Researcher: The target is a HIT family protein from the Bacillus cereus group: MDSCVICRNHCIKKNIIFEGKHMIVSLGAVESQVLGYIYVEPRRHIESWYELTSDEMLDLGLIIQKVSLFLKRELKAERVYTVTISEVVRHLHIHVIPREKHSDIKGLSLIEQATQQKVIRDKKVPEQAVEILKKKMQAFLKSEFEVAL

The starting design is a 93-residue minibinder: QQQRRLSLLSSKEEEAEIAGYKITARVEIYRDDDDGGILIYVYFSLKFGDNDDDDFDFIFIIDDDDDGDVDVDDVFNFFFLFAIALARALAAS

Co-folded model of the target and the binder:
């Protein structure tokens, strides 16, 4: 019996932005208050980077490159952090965290805000902004991978 | 609030040119002085020609609380081969 929450969310299509060949892009924790925070999650239940096949690794890299380009264009992100940390949920998931050019918070502090929901300032990201960005990202990724074929 | 105190344990860096991309890859392994855990910083940059418009930096941060051996050469080889494969795929697209 698989008790993995990530596998379950993939099955029920919860918070899915894009379904790639090997990788799924899903919405990051809304409580983080980091607009553009997303996960990249292998479809296959694996628990470490070294379990990725060459095809899975390539799909991951291409998706991260396209997501980073989107975040640069839409949010003026100057940096995009990709983070893997030791967590209770063992299914491999890569945190993708944009840092906007004029952000007061950056580096490890921003990573902690996103991954641990440690909101340092009382700035709320409107739910509508999250939904608009989600829909734009869905359309962008569909176009980029459909055209690349 | 406070900057974490990190002690550098090992590092490795290489450069290559593949399919028009300049690839820089660097791995640094740190000990977190506060809790004794291991932080693995993996950086690689893919830069196409002299035009910065298509350049991307990939920064992977792996926070591993396992006290087992982490070999910088193994981590580096894994991600360096990945960077090469990605550069070839981007050039072909």
């Amino acid at each position: 019996m698989d008790s993995c929450v990530i596998c379950r969310n993939h099955c029920i299509k919860k918070n899915i932005i894009f379904e790639g060949k090997h990788m799924i892009v899903s919405l990051g924790a809304v409580e983080s208050q980091v607009l553009g925070y997303i996960y990249v999650e292998p479809r296959r239940h694996i628990e470490s980077w070294y379990e990725l096949t060459s095809d899975e690794m390539l799909d991951l890299g291409l998706i991260i490159q396209k997501v980073s380009l989107f975040l640069k264009r839409e949010l003026k992100a100057e940096r995009v952090y990709t983070v893997t940390i030791s967590e209770v949920v063992r299914h491999l998931h890569i945190h993708v965290i944009p840092r906007e050019k004029h952000s007061d918070i950056k580096g490890l502090s921003l990573i902690e805000q996103a991954t641990q929901q440690k909101v340092i300032r009382d700035k709320k990201v409107p739910e509508q902004a999250v939904e608009i960005l989600k829909k734009k990202m869905q359309a962008f990724l569909k176009s980029e991978f459909e055209v690349a074929l | 609030q406070q900057q974490r105190r990190l002690s550098l344990l090992s590092s490795k860096e290489e450069e290559a040119e593949i399919a028009g991309y300049k690839i820089t890859a660097r791995v640094e392994i740190y000990r977190d002085d506060d809790d004794g855990g291991i932080l693995i910083y993996v950086y690689f940059s893919l830069k196409f020609g002299d035009n910065d418009d298509d350049d991307f930096d990939f920064i992977f941060i792996i926070d591993d609380d396992d006290d087992g051996d982490v070999d910088v050469d193994d981590v580096f080889n894994f991600f360096f081969l990945f960077a090469i494969a990605l550069a070839r795929a981007l050039a072909a697209s």

How does it sit?

Modeller: All structures and binding outcomes here are computed, not measured. The binder's fourth strand pairs with the target's backbone at T82, T84 and S86. Side chains from that strand and the binder's helix cover a helical target surface that includes W49, M57, I64 and Q65.

Researcher: The first trial is A89L, at a helix alanine that grazes target L58 and L62. I can only afford improvements. Does it qualify?

Modeller: It doesn't; predicted binding goes down. No reliable pose emerges, though leucine may be too bulky here.

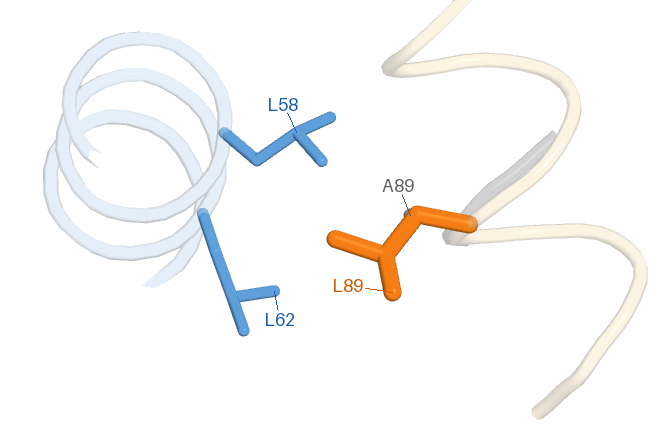
A89L, with the old side chain gray, the new one orange, and target L58 and L62 blue. Only one of the repeated predictions is pictured each time, with dashes for its possible hydrogen bonds; the text goes by what most predictions agree on, which may be fewer bonds.

Researcher: Loop residue R4 brushes target L108. Does R4I give better affinity than the running best?

Modeller: No, predicted affinity is about equal. Isoleucine rests against L108, apparently to little effect, so arginine stays.

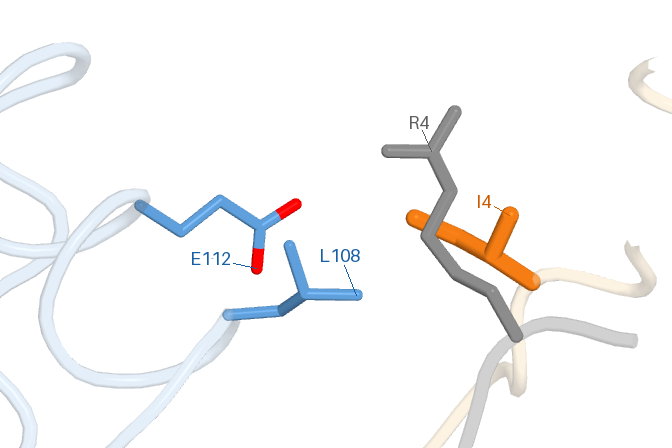
R4I beside target L108 and E112.

Researcher: On the strand, F56 touches target Q65, and F58 touches I64 and Q65. The helix's L86 covers target G61 and L62. Tighter or looser after F56Y, F58L and L86Y?

Modeller: Far looser in the prediction, with no dependable pose. Tyrosine might crowd the target helix at G61, but no substitution can be blamed individually.

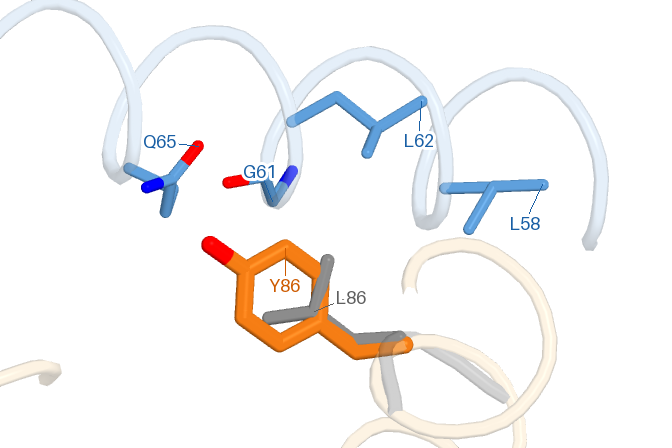
L86Y laid onto the earlier design's pose, with target L58, G61, L62 and Q65.

Researcher: The helix's F79 lies against target W49 and M57. Is F79L worth paying for?

Modeller: No, predicted binding drops sharply, and the binder's placement becomes uncertain. Leucine probably cannot replace the ring's broad contact.

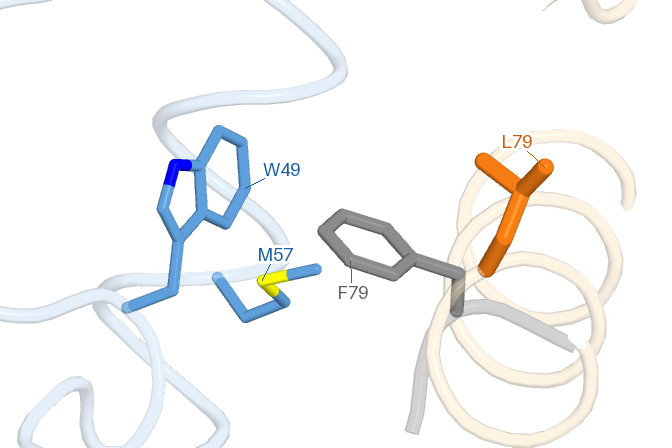
F79L beside target W49 and M57.

Researcher: The strand's D63 makes backbone hydrogen bonds with target T84 and S86 and touches I85. Does D63N improve affinity?

Modeller: No, computed affinity is about equal, so aspartate stays. Asparagine keeps the T84 bond and I85 contact, without the S86 bond. The charge seems to matter little.

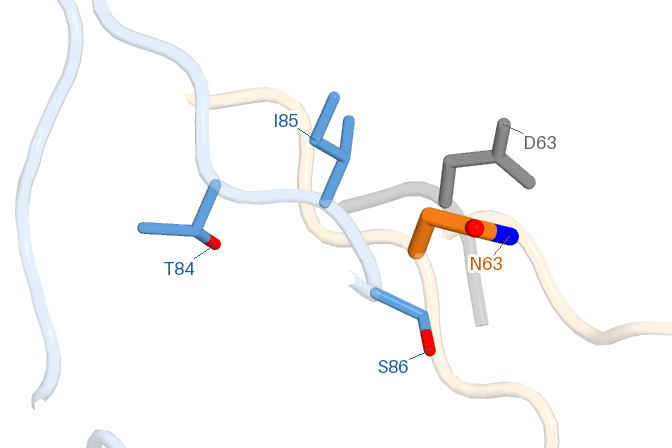
D63N beside target T84, I85 and S86.

Researcher: Back to F79, against target W49 and M57. Tighter or looser after F79I?

Modeller: Far looser, as modelled, and without a trustworthy pose. Leucine and isoleucine both fall short, suggesting that this site needs the ring's size or flat shape as well as hydrophobicity.

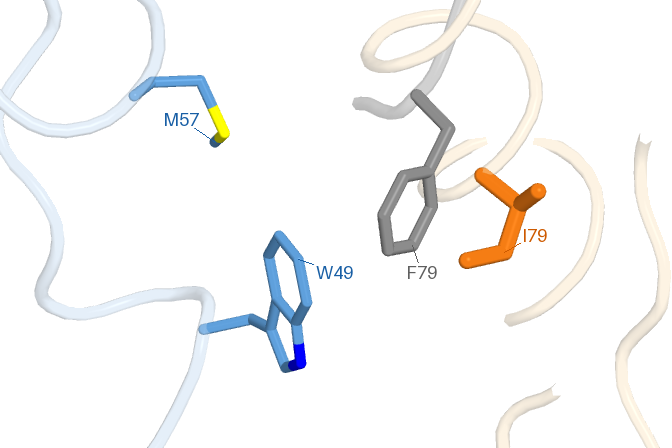
F79I beside target W49 and M57.

Researcher: The strand's F60 contacts target W49, I64 and T82; the loop's D65 hydrogen-bonds to target S86; the helix's L90 meets target Q65. Do F60G, D65Y and L90G together make my budget?

Modeller: They don't; predicted binding falls steeply, leaving no clear pose. Glycines remove packing and can destabilize strands and helices, a plausible cause, although the three effects cannot be separated.

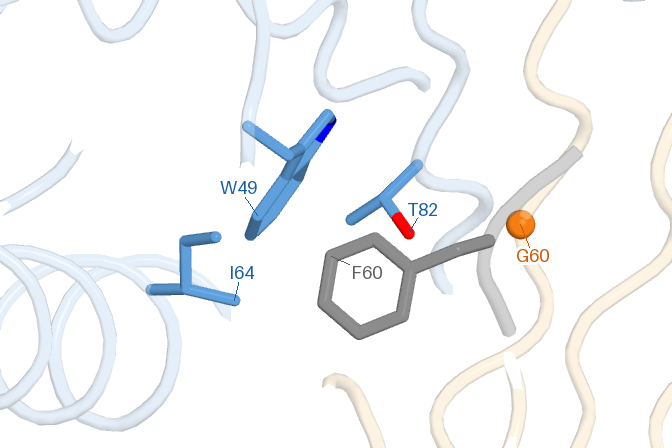
F60G beside target W49, I64 and T82.

Researcher: The helix's F82 covers target M57 and G61. Does F82V give better affinity?

Modeller: No, poorer predicted affinity. The pose is unresolved, but valine is probably too short to reach the surface that G61 leaves open.

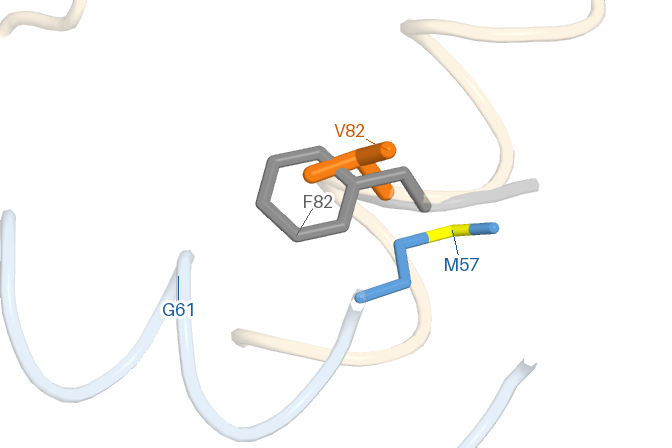
F82V beside target M57 and G61.

Researcher: The helix's A85 only just reaches target L58. Tighter or looser after A85M?

Modeller: Tighter, by prediction, making this the running best. Methionine settles against target M57 and L58, although binder F79 loses its M57 contact. The long, flexible side chain likely fills hydrophobic space that alanine leaves empty.

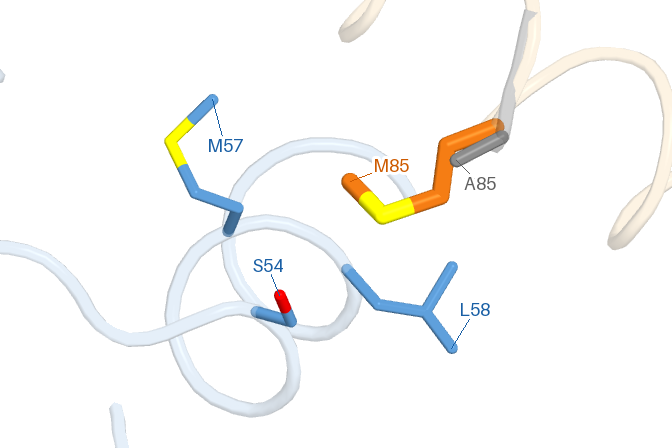
A85M beside target S54, M57 and L58.

Researcher: Next are V27I, D63F and L86Q. V27, on the second strand, has no lasting target contact. D63 pairs with target T84 and S86 and touches I85, while L86 covers target G61 and L62. Does the combination merit the expense?

Modeller: It doesn't; modelled binding goes down. Binder I27 still makes no stable contact. F63 keeps aspartate's contacts and adds target V83 and L108. Q86 touches target G61 and hydrogen-bonds to the backbone of M57 and L62. Burying that polar amide may cost more than its bonds repay, but this trial doesn't isolate it.

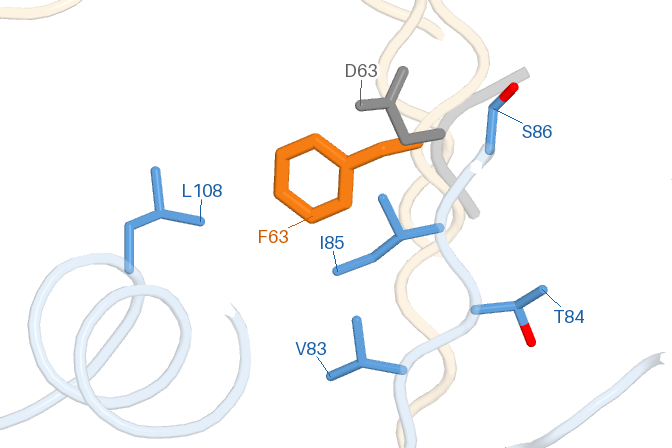
D63F beside target V83, T84, I85, S86 and L108.

Researcher: The helix's A92 has no persistent target contact. Does A92S beat the running best on affinity?

Modeller: No, predicted affinity is about equal, so alanine stays. Serine doesn't engage the target either. Binder D65 loses its hydrogen bond to target S86, for no evident reason.

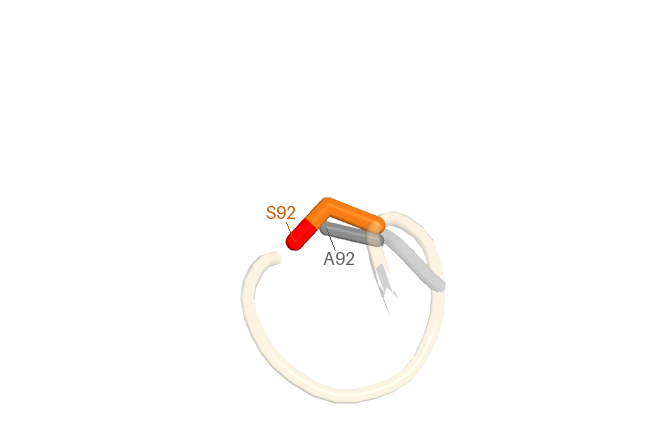
A92S, with no target residue close enough to draw.

Researcher: D63 still lies along target T84, I85 and S86. In the helix, L81 has no regular target partner and L90 meets target Q65. Tighter or looser after D63F, L81N and L90I?

Modeller: Predicted tighter, and all three enter the running best. F63 keeps the backbone pairing and nestles against target V83, I85 and L108. Binder N81 remains unengaged, and I90 meets Q65. Elsewhere, binder R4 gains packing against target L108, as do I62 and F82 against target W49. The ring's hydrophobic contacts could explain the gain, though the substitutions arrive together.

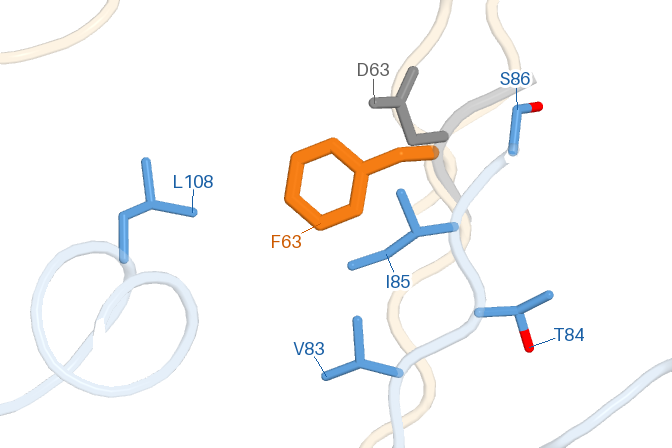
D63F with target V83, T84, I85, S86 and L108.

Researcher: F63N replaces that ring against target V83, I85 and L108. Does it qualify for my budget?

Modeller: It doesn't; expected binding goes down. Asparagine retains the backbone bonds and I85 contact but loses V83 and L108. This single change supports a contribution from the ring, likely by covering a nonpolar patch that neither asparagine nor aspartate spans.

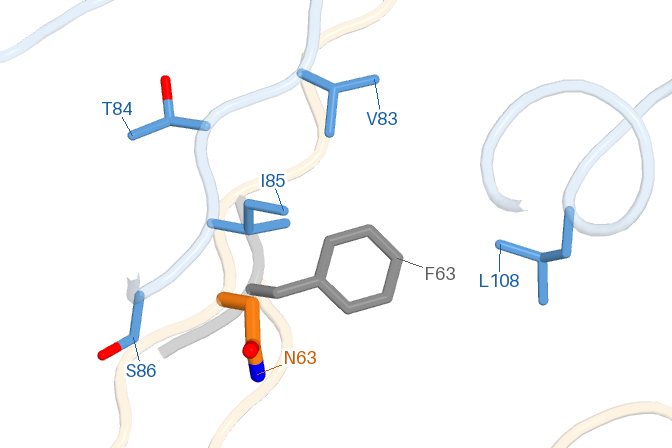
F63N beside target V83, T84, I85, S86 and L108.

Researcher: The helix's F78 now touches target W49, Y50 and M57. Does F78S give better affinity?

Modeller: No, far poorer computed affinity. Serine holds none of those contacts, and binder F82 loses W49 too. The ring probably both covers this patch and supports its neighbour.

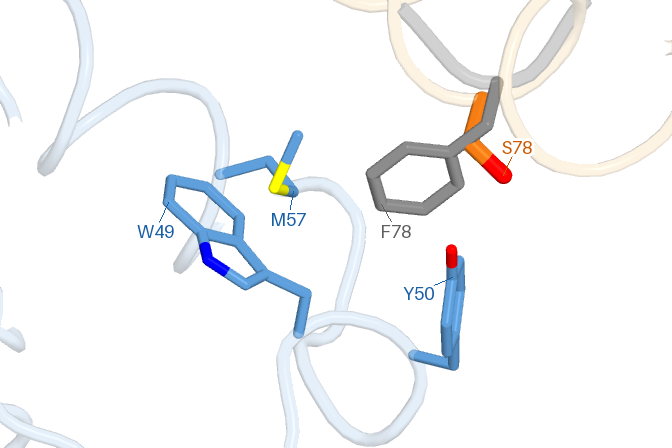
F78S beside target W49, Y50 and M57.

Researcher: The strand's F56 leans on target Q65. Tighter or looser after F56S?

Modeller: Tighter in the prediction, so it joins the running best. Serine hydrogen-bonds to Q65, whose amide plausibly suits a small hydroxyl better than a ring at this spot.

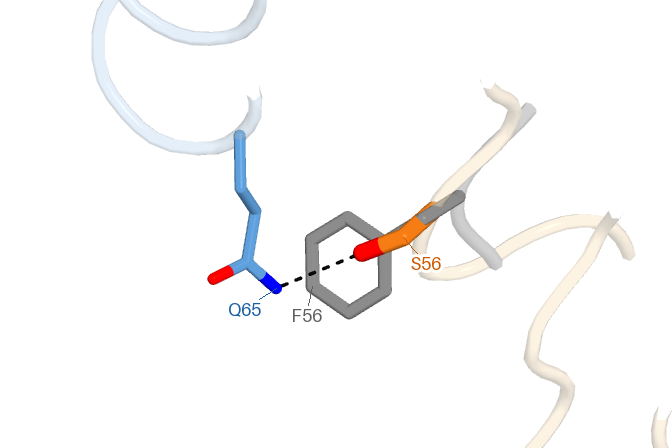
F56S beside target Q65.

Researcher: Which design is best overall?

Modeller: The one carrying F56S, D63F, L81N, A85M and L90I, predicted to bind far better than the start, with a confidently modelled interface: QQQRRLSLLSSKEEEAEIAGYKITARVEIYRDDDDGGILIYVYFSLKFGDNDDDDSDFIFIIFDDDDGDVDVDDVFNFFFNFAIMLARAIAAS

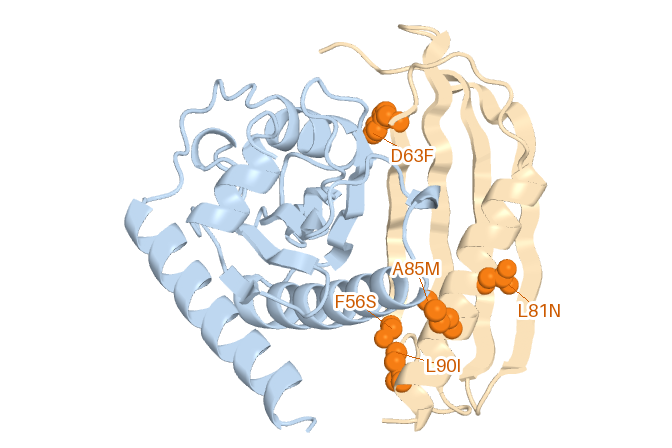
The final complex, with the target pale blue, the binder pale orange, and side chains that differ from the start as orange spheres.

Researcher: What does this target want from a binder?

Modeller: The predictions favor a strand paired with target T82 and T84, alongside phenylalanines at binder 78, 79 and 82 around target W49 and M57. They also favor methionine at binder 85 against target M57 and L58, phenylalanine at binder 63 over target V83, I85 and L108, and a small hydrogen-bonding side chain at binder 56 facing target Q65. Hydrophobic residues at binder 58, 60, 86 and 90 look worth keeping, though that evidence comes from combined substitutions. The predictions argue against shrinking the helix's interface rings, putting a small polar residue at binder 63, or enlarging binder A89 to leucine.